The target was a bacterial DUF5615 domain-containing protein.

Target sequence: MKFLVDENVRKEVIEFLESSGYEVLLVPPGAEDEEIAQIAKETKSIILTHDQHFANILAYPPQEFSGIIRIKIHPPKAEDITAALHNLLNKLSYEEINKRLIVLEKDGFRIR

Starting nanobody, numbered sequentially along the chain: QVQLQESGGGLVQAGGSLRLSCAASERTSSFPAIGWFRQGPGKEREFAAAIDASWGMIYYADSVKGRFTISRDNDKNTVYLQMNSLKPDDTAVYYCAAPRYLLLSKPYSVSSWAYWGQGTQVTVSS

Here is the predicted structure of the unmutated complex.
Amino acid sequence: MKFLVDENVRKEVIEFLESSGYEVLLVPPGAEDEEIAQIAKETKSIILTHDQHFANILAYPPQEFSGIIRIKIHPPKAEDITAALHNLLNKLSYEEINKRLIVLEKDGFRIR
Amino acid sequence: QVQLQESGGGLVQAGGSLRLSCAASERTSSFPAIGWFRQGPGKEREFAAAIDASWGMIYYADSVKGRFTISRDNDKNTVYLQMNSLKPDDTAVYYCAAPRYLLLSKPYSVSSWAYWGQGTQVTVSS
């Protein structure tokens, strides 16, 4: 399972993913959403992002992607994001994440 | 259009030092990383060093660790490779490169590096 992240994802979250055995791909800092989407499709990676634009299903239809996890946790403390992500990954398989938009919240997640 | 231009290559005696420079046409912080690869005579291109843009993490090939130092000057859009204690086996064309995305567990994978300079020759005489 591969995760595609931008510079806004905290280093501690990336360390959690790597220590859990997942591959992490870093996009160019400030990359446009279209470029991020193209890289995600080419690499078959799960987009992990704070950017609400990827939650727009008309612009980014989830069925075209290997999964989109939009982080909706405020304030975006790394320990809260890591705990929520740990819970999500314990409950969902890759097949349940694939082609889905998932909203990650402090106390759980919603599959859209 | 991304352009990378190496400079600083040349002939040096074993034990000597050289500093390579990679000038980028865009801000070096706009790439997920900038790195150096090298290709010795009759060999495949291999990773030497890289520095990422997000956290400044530095990666070295085992063959150069402790002898080479990579650094970045954001004001000059330039990445440097300081090469010390040079050996004849360091003789190669050195390429500056940047990836479209950086695989953090395996930054040394040539296939993910999309933008390449023309190369600069480094020759280390015995």

All structures were modelled, so every binding effect is a prediction, not a measurement.

The first design combined S29N, L102F and L104E. In the starting nanobody, the initial reference, S29 grazed target P29. In CDR3, L102 and L104 made backbone-to-backbone hydrogen bonds with target L26 and V24 respectively, and L104 packed against both. Under this variant, interaction with the target was predicted to be strongly disfavoured. No reliable pose emerged. Placing a charge against nonpolar residues was one plausible cost.

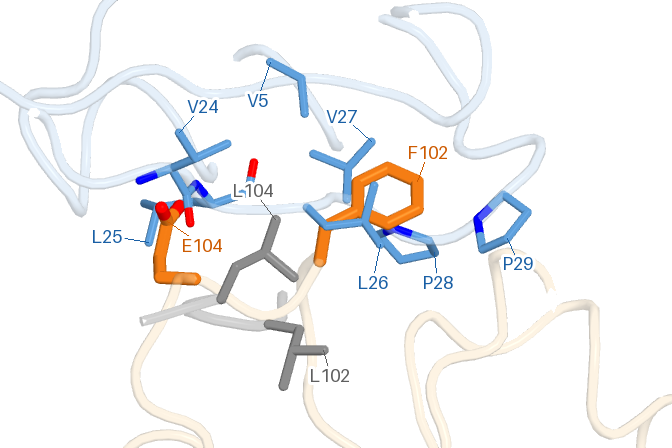
L102F and L104E overlaid on the reference pose near target V24 to P29, with old side chains gray, new ones orange and target residues blue. Each close-up shows one of several predicted models, with close polar atoms joined by dashes; the discussion ignores those that don't recur across predictions.

Design 2 made L102E and L104I, at the same two positions that paired with the backbone of target L26 and V24. For predicted binding, the pair was highly detrimental. The nanobody could not be placed with confidence. Isoleucine preserved the nonpolar character of position 104, so the charge at 102 seemed the likelier cause.

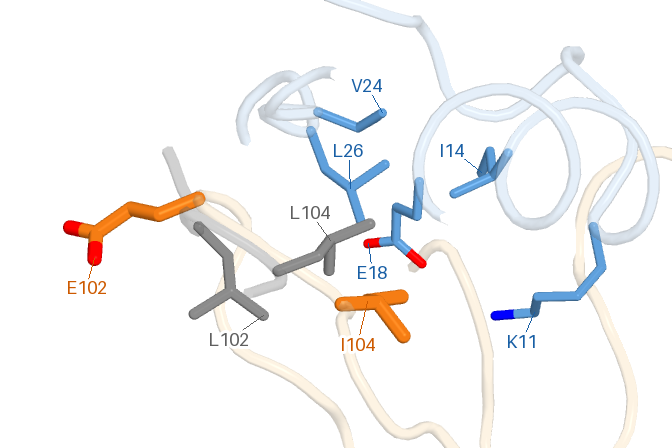
L102E and L104I with target K11, I14, E18, V24 and L26.

Design 3 paired S54A with L103V. In CDR2, S54 had lightly touched target E7, L26 and P29, while L103 lay against target E23 and L25. This variant was predicted to perform better than the reference. A54 now packed against target E7 and L26, V103 kept the leucine's partners, and binder L104 reached target I14. Smaller nonpolar side chains may have let the loops sit closer, though neither mutation was tested alone. Both were carried forward.

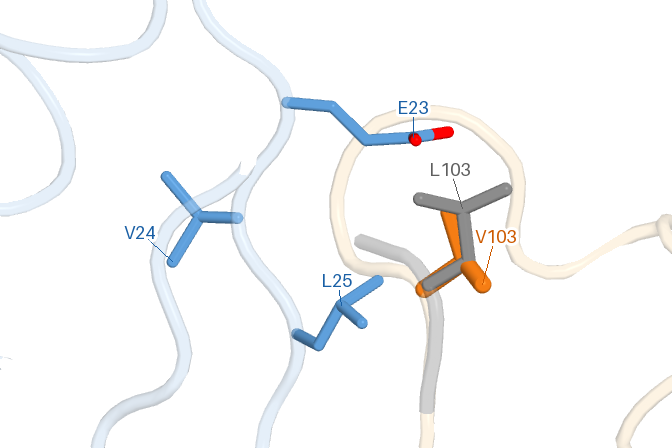
L103V with target E23, V24 and L25.

Design 4 made P32I in CDR1, where the proline rested on target L26 and P28. The modelled interaction was essentially unaffected, and the reference stood. I32 added target V27 and binder L104 reached target E18, but binder A53, A54 and V103 lost packing with target P29, L26 and L25 respectively. The gains and losses may have cancelled.

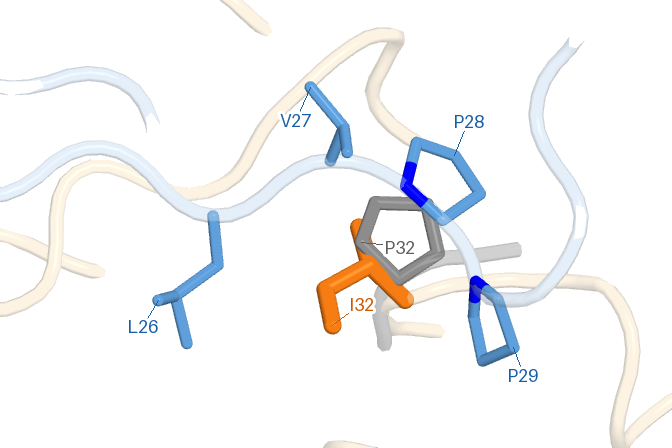
P32I with target L26, V27, P28 and P29.

Design 5 made L102R, replacing the leucine whose backbone bonded to target L26. For binding to the target, L102R was predicted to be severely detrimental. It gave no dependable pose. Arginine has the same backbone groups to offer, so the side chain evidently mattered too, perhaps because leucine's shape and nonpolar surface suited the space beside target L26.

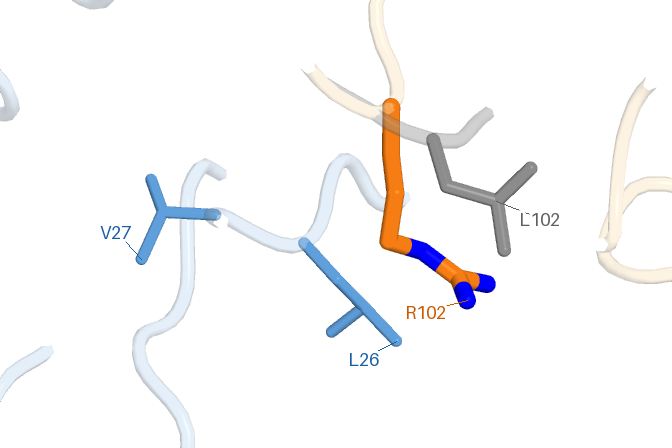
L102R with target L26 and V27.

Design 6 made A53L in CDR2, where the alanine packed against target P29. The variant was computed to outperform the reference, and replaced it. L53 only brushed target P29, and binder L104 lost its contact with target I14, so the contacts did not explain the gain.

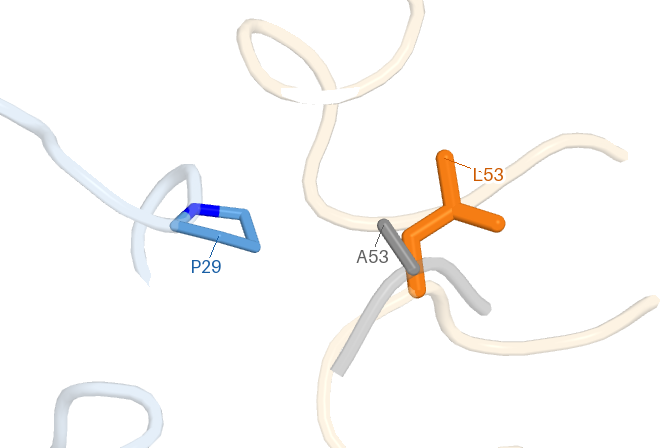
A53L with target P29.

Design 7 combined S29H, R100P and L104G. S29 had skimmed target P28 and P29, R100 formed a salt bridge with target E42, and L104 both bonded to and packed against target V24. Under these mutations, the predicted interaction was heavily disfavoured. No clear pose was found. Proline removed the bridging charge and glycine removed a packing side chain, and either could also have altered the shape of CDR3.

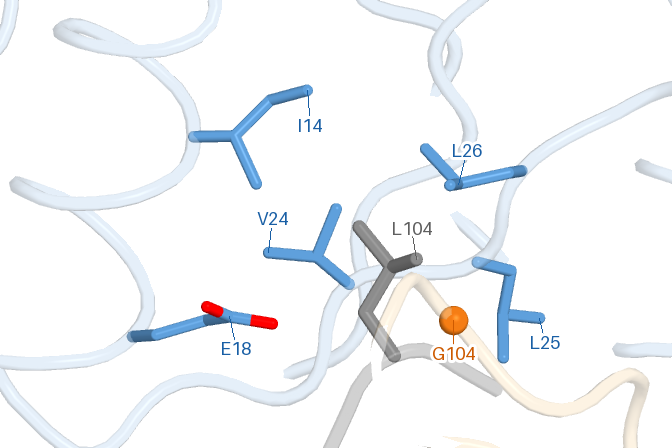
L104G with target I14, E18, V24, L25 and L26.

Design 8 paired W55Y with P99L. W55 had hydrogen-bonded to the backbone of target V9 and packed against target I14 and L26, whereas P99 had no consistent contact. For predicted binding, the combination was very detrimental. The complex was too uncertain to read. Tyrosine remained an aromatic hydrogen-bond donor, so losing a proline that may have shaped CDR3 was a reasonable suspect, though not an isolated one.

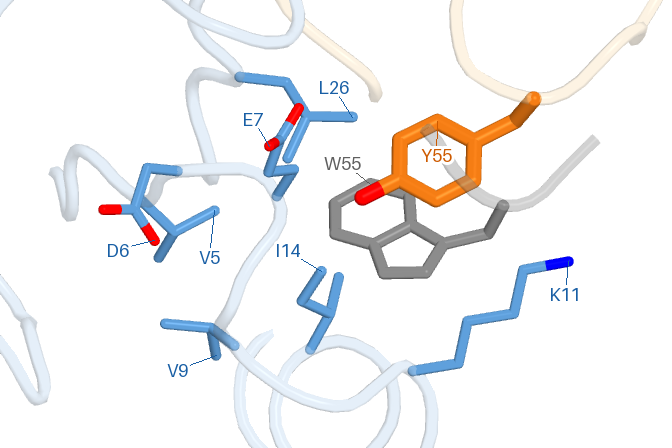
W55Y with target D6, E7, V9, K11, I14 and L26.

Design 9 made D52K, L53F and L102V. D52 and L53 had marginal contact with target L26 and P29 respectively, and L102 held its backbone bond to target L26. The variant was predicted to perform far worse than the reference. With no trustworthy pose, the effects of charge reversal, a bulkier ring and a shorter side chain could not be separated.

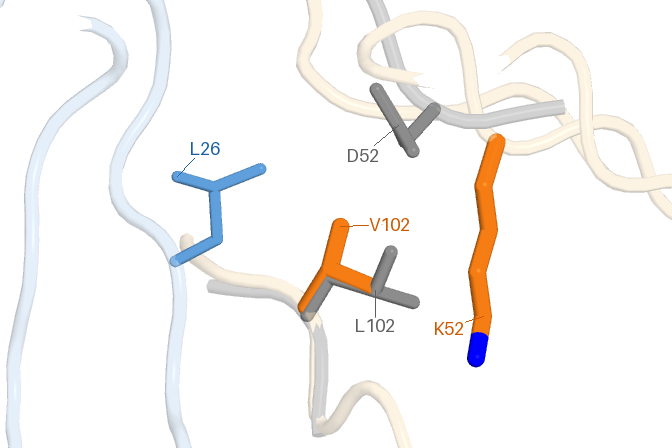
L102V and D52K with target L26.

Design 10 combined P32E, A54S and S105R. P32 had covered target L26, V27 and P28, A54 met target E7 and L26, and the backbone of S105 hydrogen-bonded to target E18. Interaction with the target was computed to be sharply disfavoured. The nanobody found no convincing placement. Glutamate on a nonpolar patch may have contributed, as may the returning serine or the bulk of arginine.

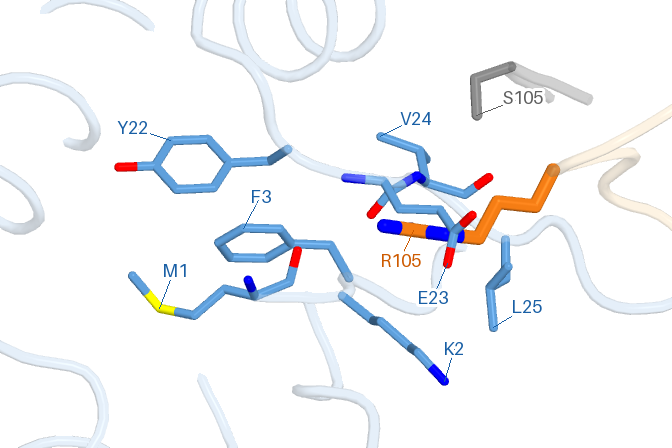
S105R overlaid on the reference pose, with target M1 to F3 and Y22 to L25.

Design 11 made M57R, Y101L and K106A. M57 had leaned on target K11, Y101 packed against target L25, I39 and T43, and K106 formed a salt bridge with target E23. For modelled binding, the set was strongly detrimental. R57 formed a salt bridge with target E18, while A106 made no lasting contact. L101 kept target L25 and I39 but traded T43 for L26 and V27, and binder L102 gained packing on target L26. The new contacts apparently could not make up for the lost ring, the lost lysine bridge or the lost methionine.

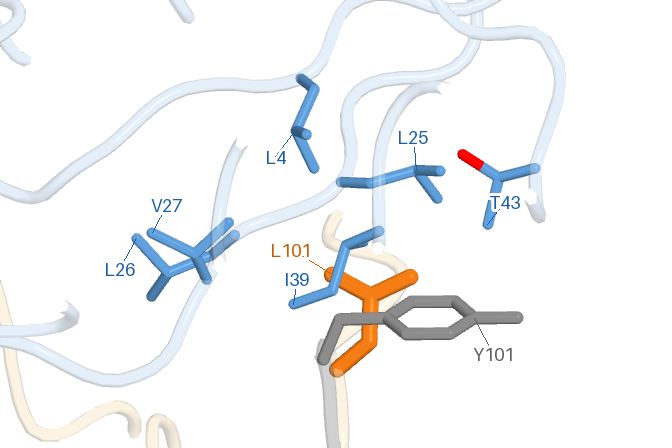
Y101L with target L25, L26, V27, I39 and T43.

Design 12 paired S29V with L102V. S29 had sat at the edge of target P28 and P29, and L102 paired with the backbone of target L26. This variant was expected to perform much worse than the reference. V102 kept the backbone bond, V29 had no regular contact, and binder A54 came away from target E7. Keeping that bond was thus not enough. Valine may have fitted poorly at 102, although S29V could have shared the blame.

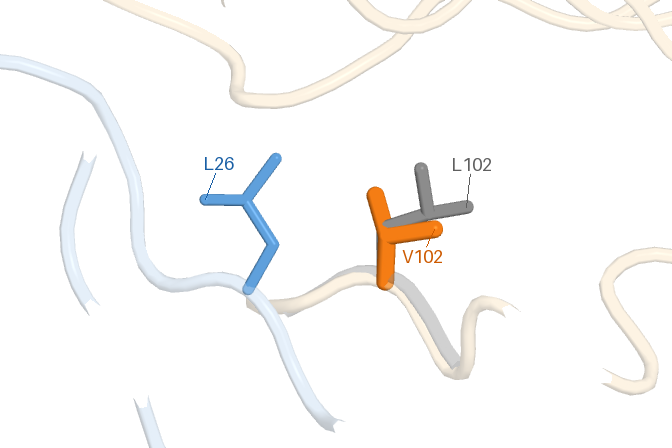
L102V with target L26.

Design 13 made L104I alone, where leucine packed against target V24 and bonded to its backbone. Under this variant, the predicted interaction was about unchanged, and the reference stayed. I104 kept both contacts and added packing with target I14 and L26. The site seemed to accept either isomer, and the extra contacts brought no clear benefit.

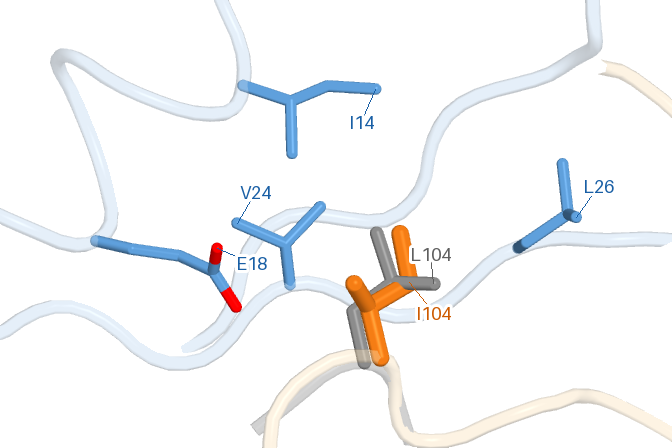
L104I with target I14, E18, V24 and L26.

Design 14 combined P32A, W55Y and L104I. P32 had spanned target L26 to P28, W55 engaged target V9, I14 and L26, and L104 held target V24. For predicted binding, the trio was neutral, and it was not kept. Y55 hydrogen-bonded to the backbones of target D6 and V9 and packed against E7, K11, I14 and L26. I104 added target I14, E18 and L26, while A32 retained only P28. Reduced packing at 32 may have offset gains elsewhere.

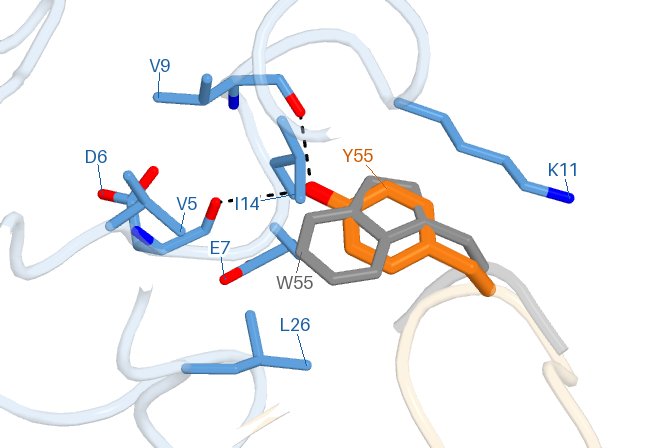
W55Y with target V5, D6, E7, V9, K11, I14 and L26.

Design 15 made W55Y, L104I and P107R. In the reference, W55 still met target V9, I14 and L26, L104 met target V24, and P107 had no stable contact. The variant was predicted to perform better than the reference, and all three mutations were carried forward. Y55 again bonded to the backbones of target D6 and V9 amid broad packing, and I104 kept its backbone bond while packing against target E18, V24 and L26. Binder L102 gained packing on target L26 and binder S105 hydrogen-bonded to target E23, whereas binder P32 and A54 left L26 and V103 left E23. R107 made no persistent contact, so any contribution was probably indirect. Retaining P32 could also have explained the difference from design 14.

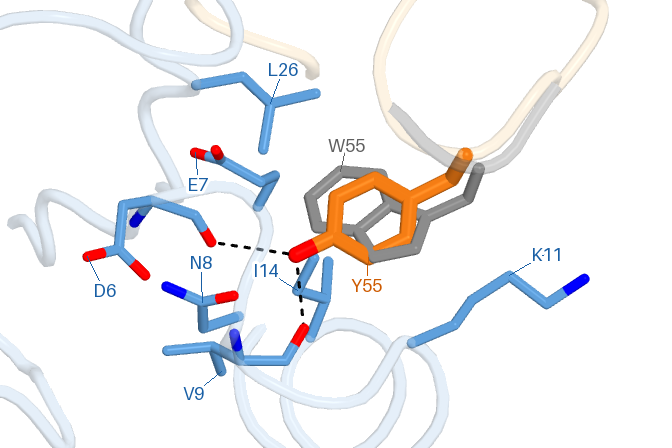
W55Y with target D6 to V9, K11, I14 and L26.

Design 16 made A54R, where alanine packed against target E7. Under A54R, interaction with the target was predicted to be disfavoured. R54 hydrogen-bonded to the backbones of target V5 and D6 and packed against D6, E7 and P29, and binder P32 regained target L26. However, binder Y55 lost its bond to target D6 and its packing on L26, and binder S30 lost target P29. The long arginine probably competed with its neighbouring tyrosine.

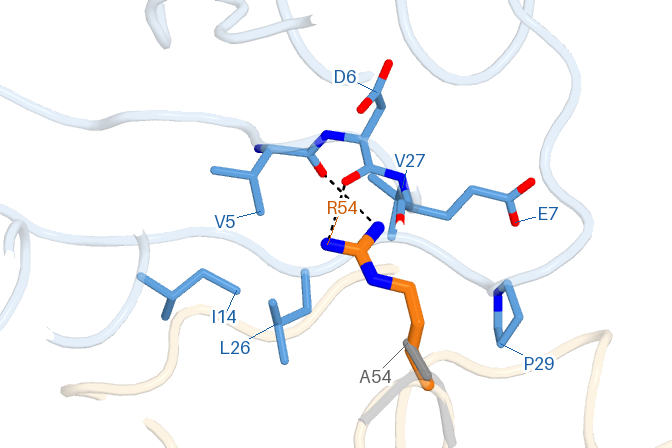
A54R with target V5, D6, E7, L26 and P29.

Design 17 made D52Y, replacing an aspartate that lay against target L26. For computed binding, D52Y was highly detrimental. Y52 still packed against target L26, which gained contact with binder P32 and lost its packing with binder L102. The ring may have crowded this shared site, but such modest changes did not fully explain so large a drop.

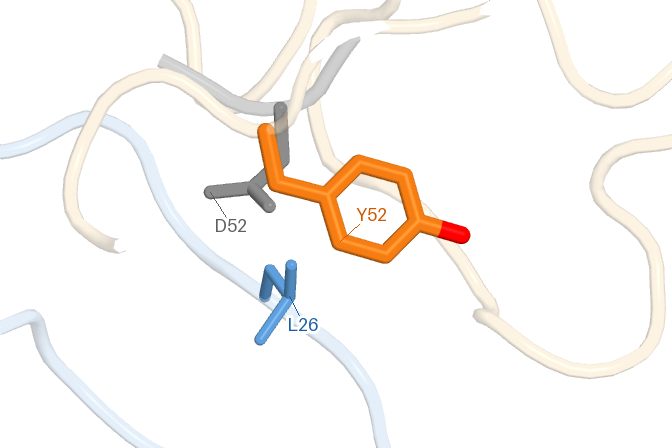
D52Y with target L26.

Design 18 paired R100K with S105F. R100 had formed the salt bridge with target E42, and S105 hydrogen-bonded to target E23. The variant was predicted to fall far below the reference. K100 lost the bridge and merely grazed target P28, F105 exchanged the hydrogen bond for packing on target E18, G21, Y22 and E23, and binder S30 lost target P29. Lysine may have lacked arginine's reach and geometry, though either lost polar contact could have mattered.

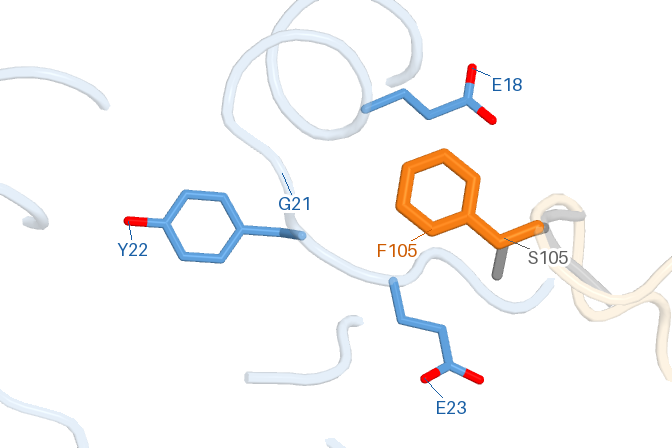
S105F with target E18, G21, Y22 and E23.

The best overall was design 15, carrying A53L, S54A, W55Y, L103V, L104I and P107R. It was predicted to bind far better than the starting nanobody, with a confidently modelled interface.

Final sequence: QVQLQESGGGLVQAGGSLRLSCAASERTSSFPAIGWFRQGPGKEREFAAAIDLAYGMIYYADSVKGRFTISRDNDKNTVYLQMNSLKPDDTAVYYCAAPRYLVISKRYSVSSWAYWGQGTQVTVSS

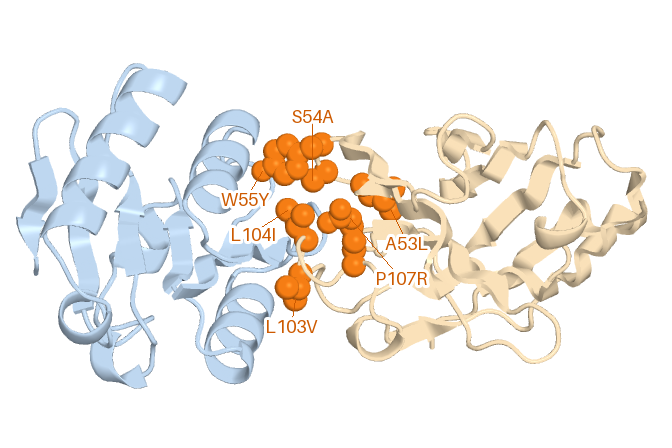
The final complex, with the target pale blue, the binder pale orange and side chains that differ from the start as orange spheres.

Overall, the predictions favoured a binder whose CDR3 ran along the target strand from E23 to L26, with backbone hydrogen bonds from positions 102 and 104. They favoured leucine at 102, where every design with a replacement fared far worse, and leucine or isoleucine at 104. Binder Y101 covered target L25, I39 and T43, with a compact V103 also on L25. Around this nonpolar core, the preferred design kept R100 for target E42, and S105 and K106 for target E23.

Outside CDR3, the predictions favoured an aromatic hydrogen-bond donor at 55, facing target D6, V9 and I14, beside a small alanine at 54, leucine at 53 and aspartate at 52. Position 32 tolerated other nonpolar residues. Single mutations argued against arginine at 102 or 54 and tyrosine at 52. Combined mutations argued, less firmly, against charge or glycine at 104, charge at 32, and replacing P99, R100 or Y101. Added contacts alone were a poor guide to predicted binding, particularly when they displaced existing ones.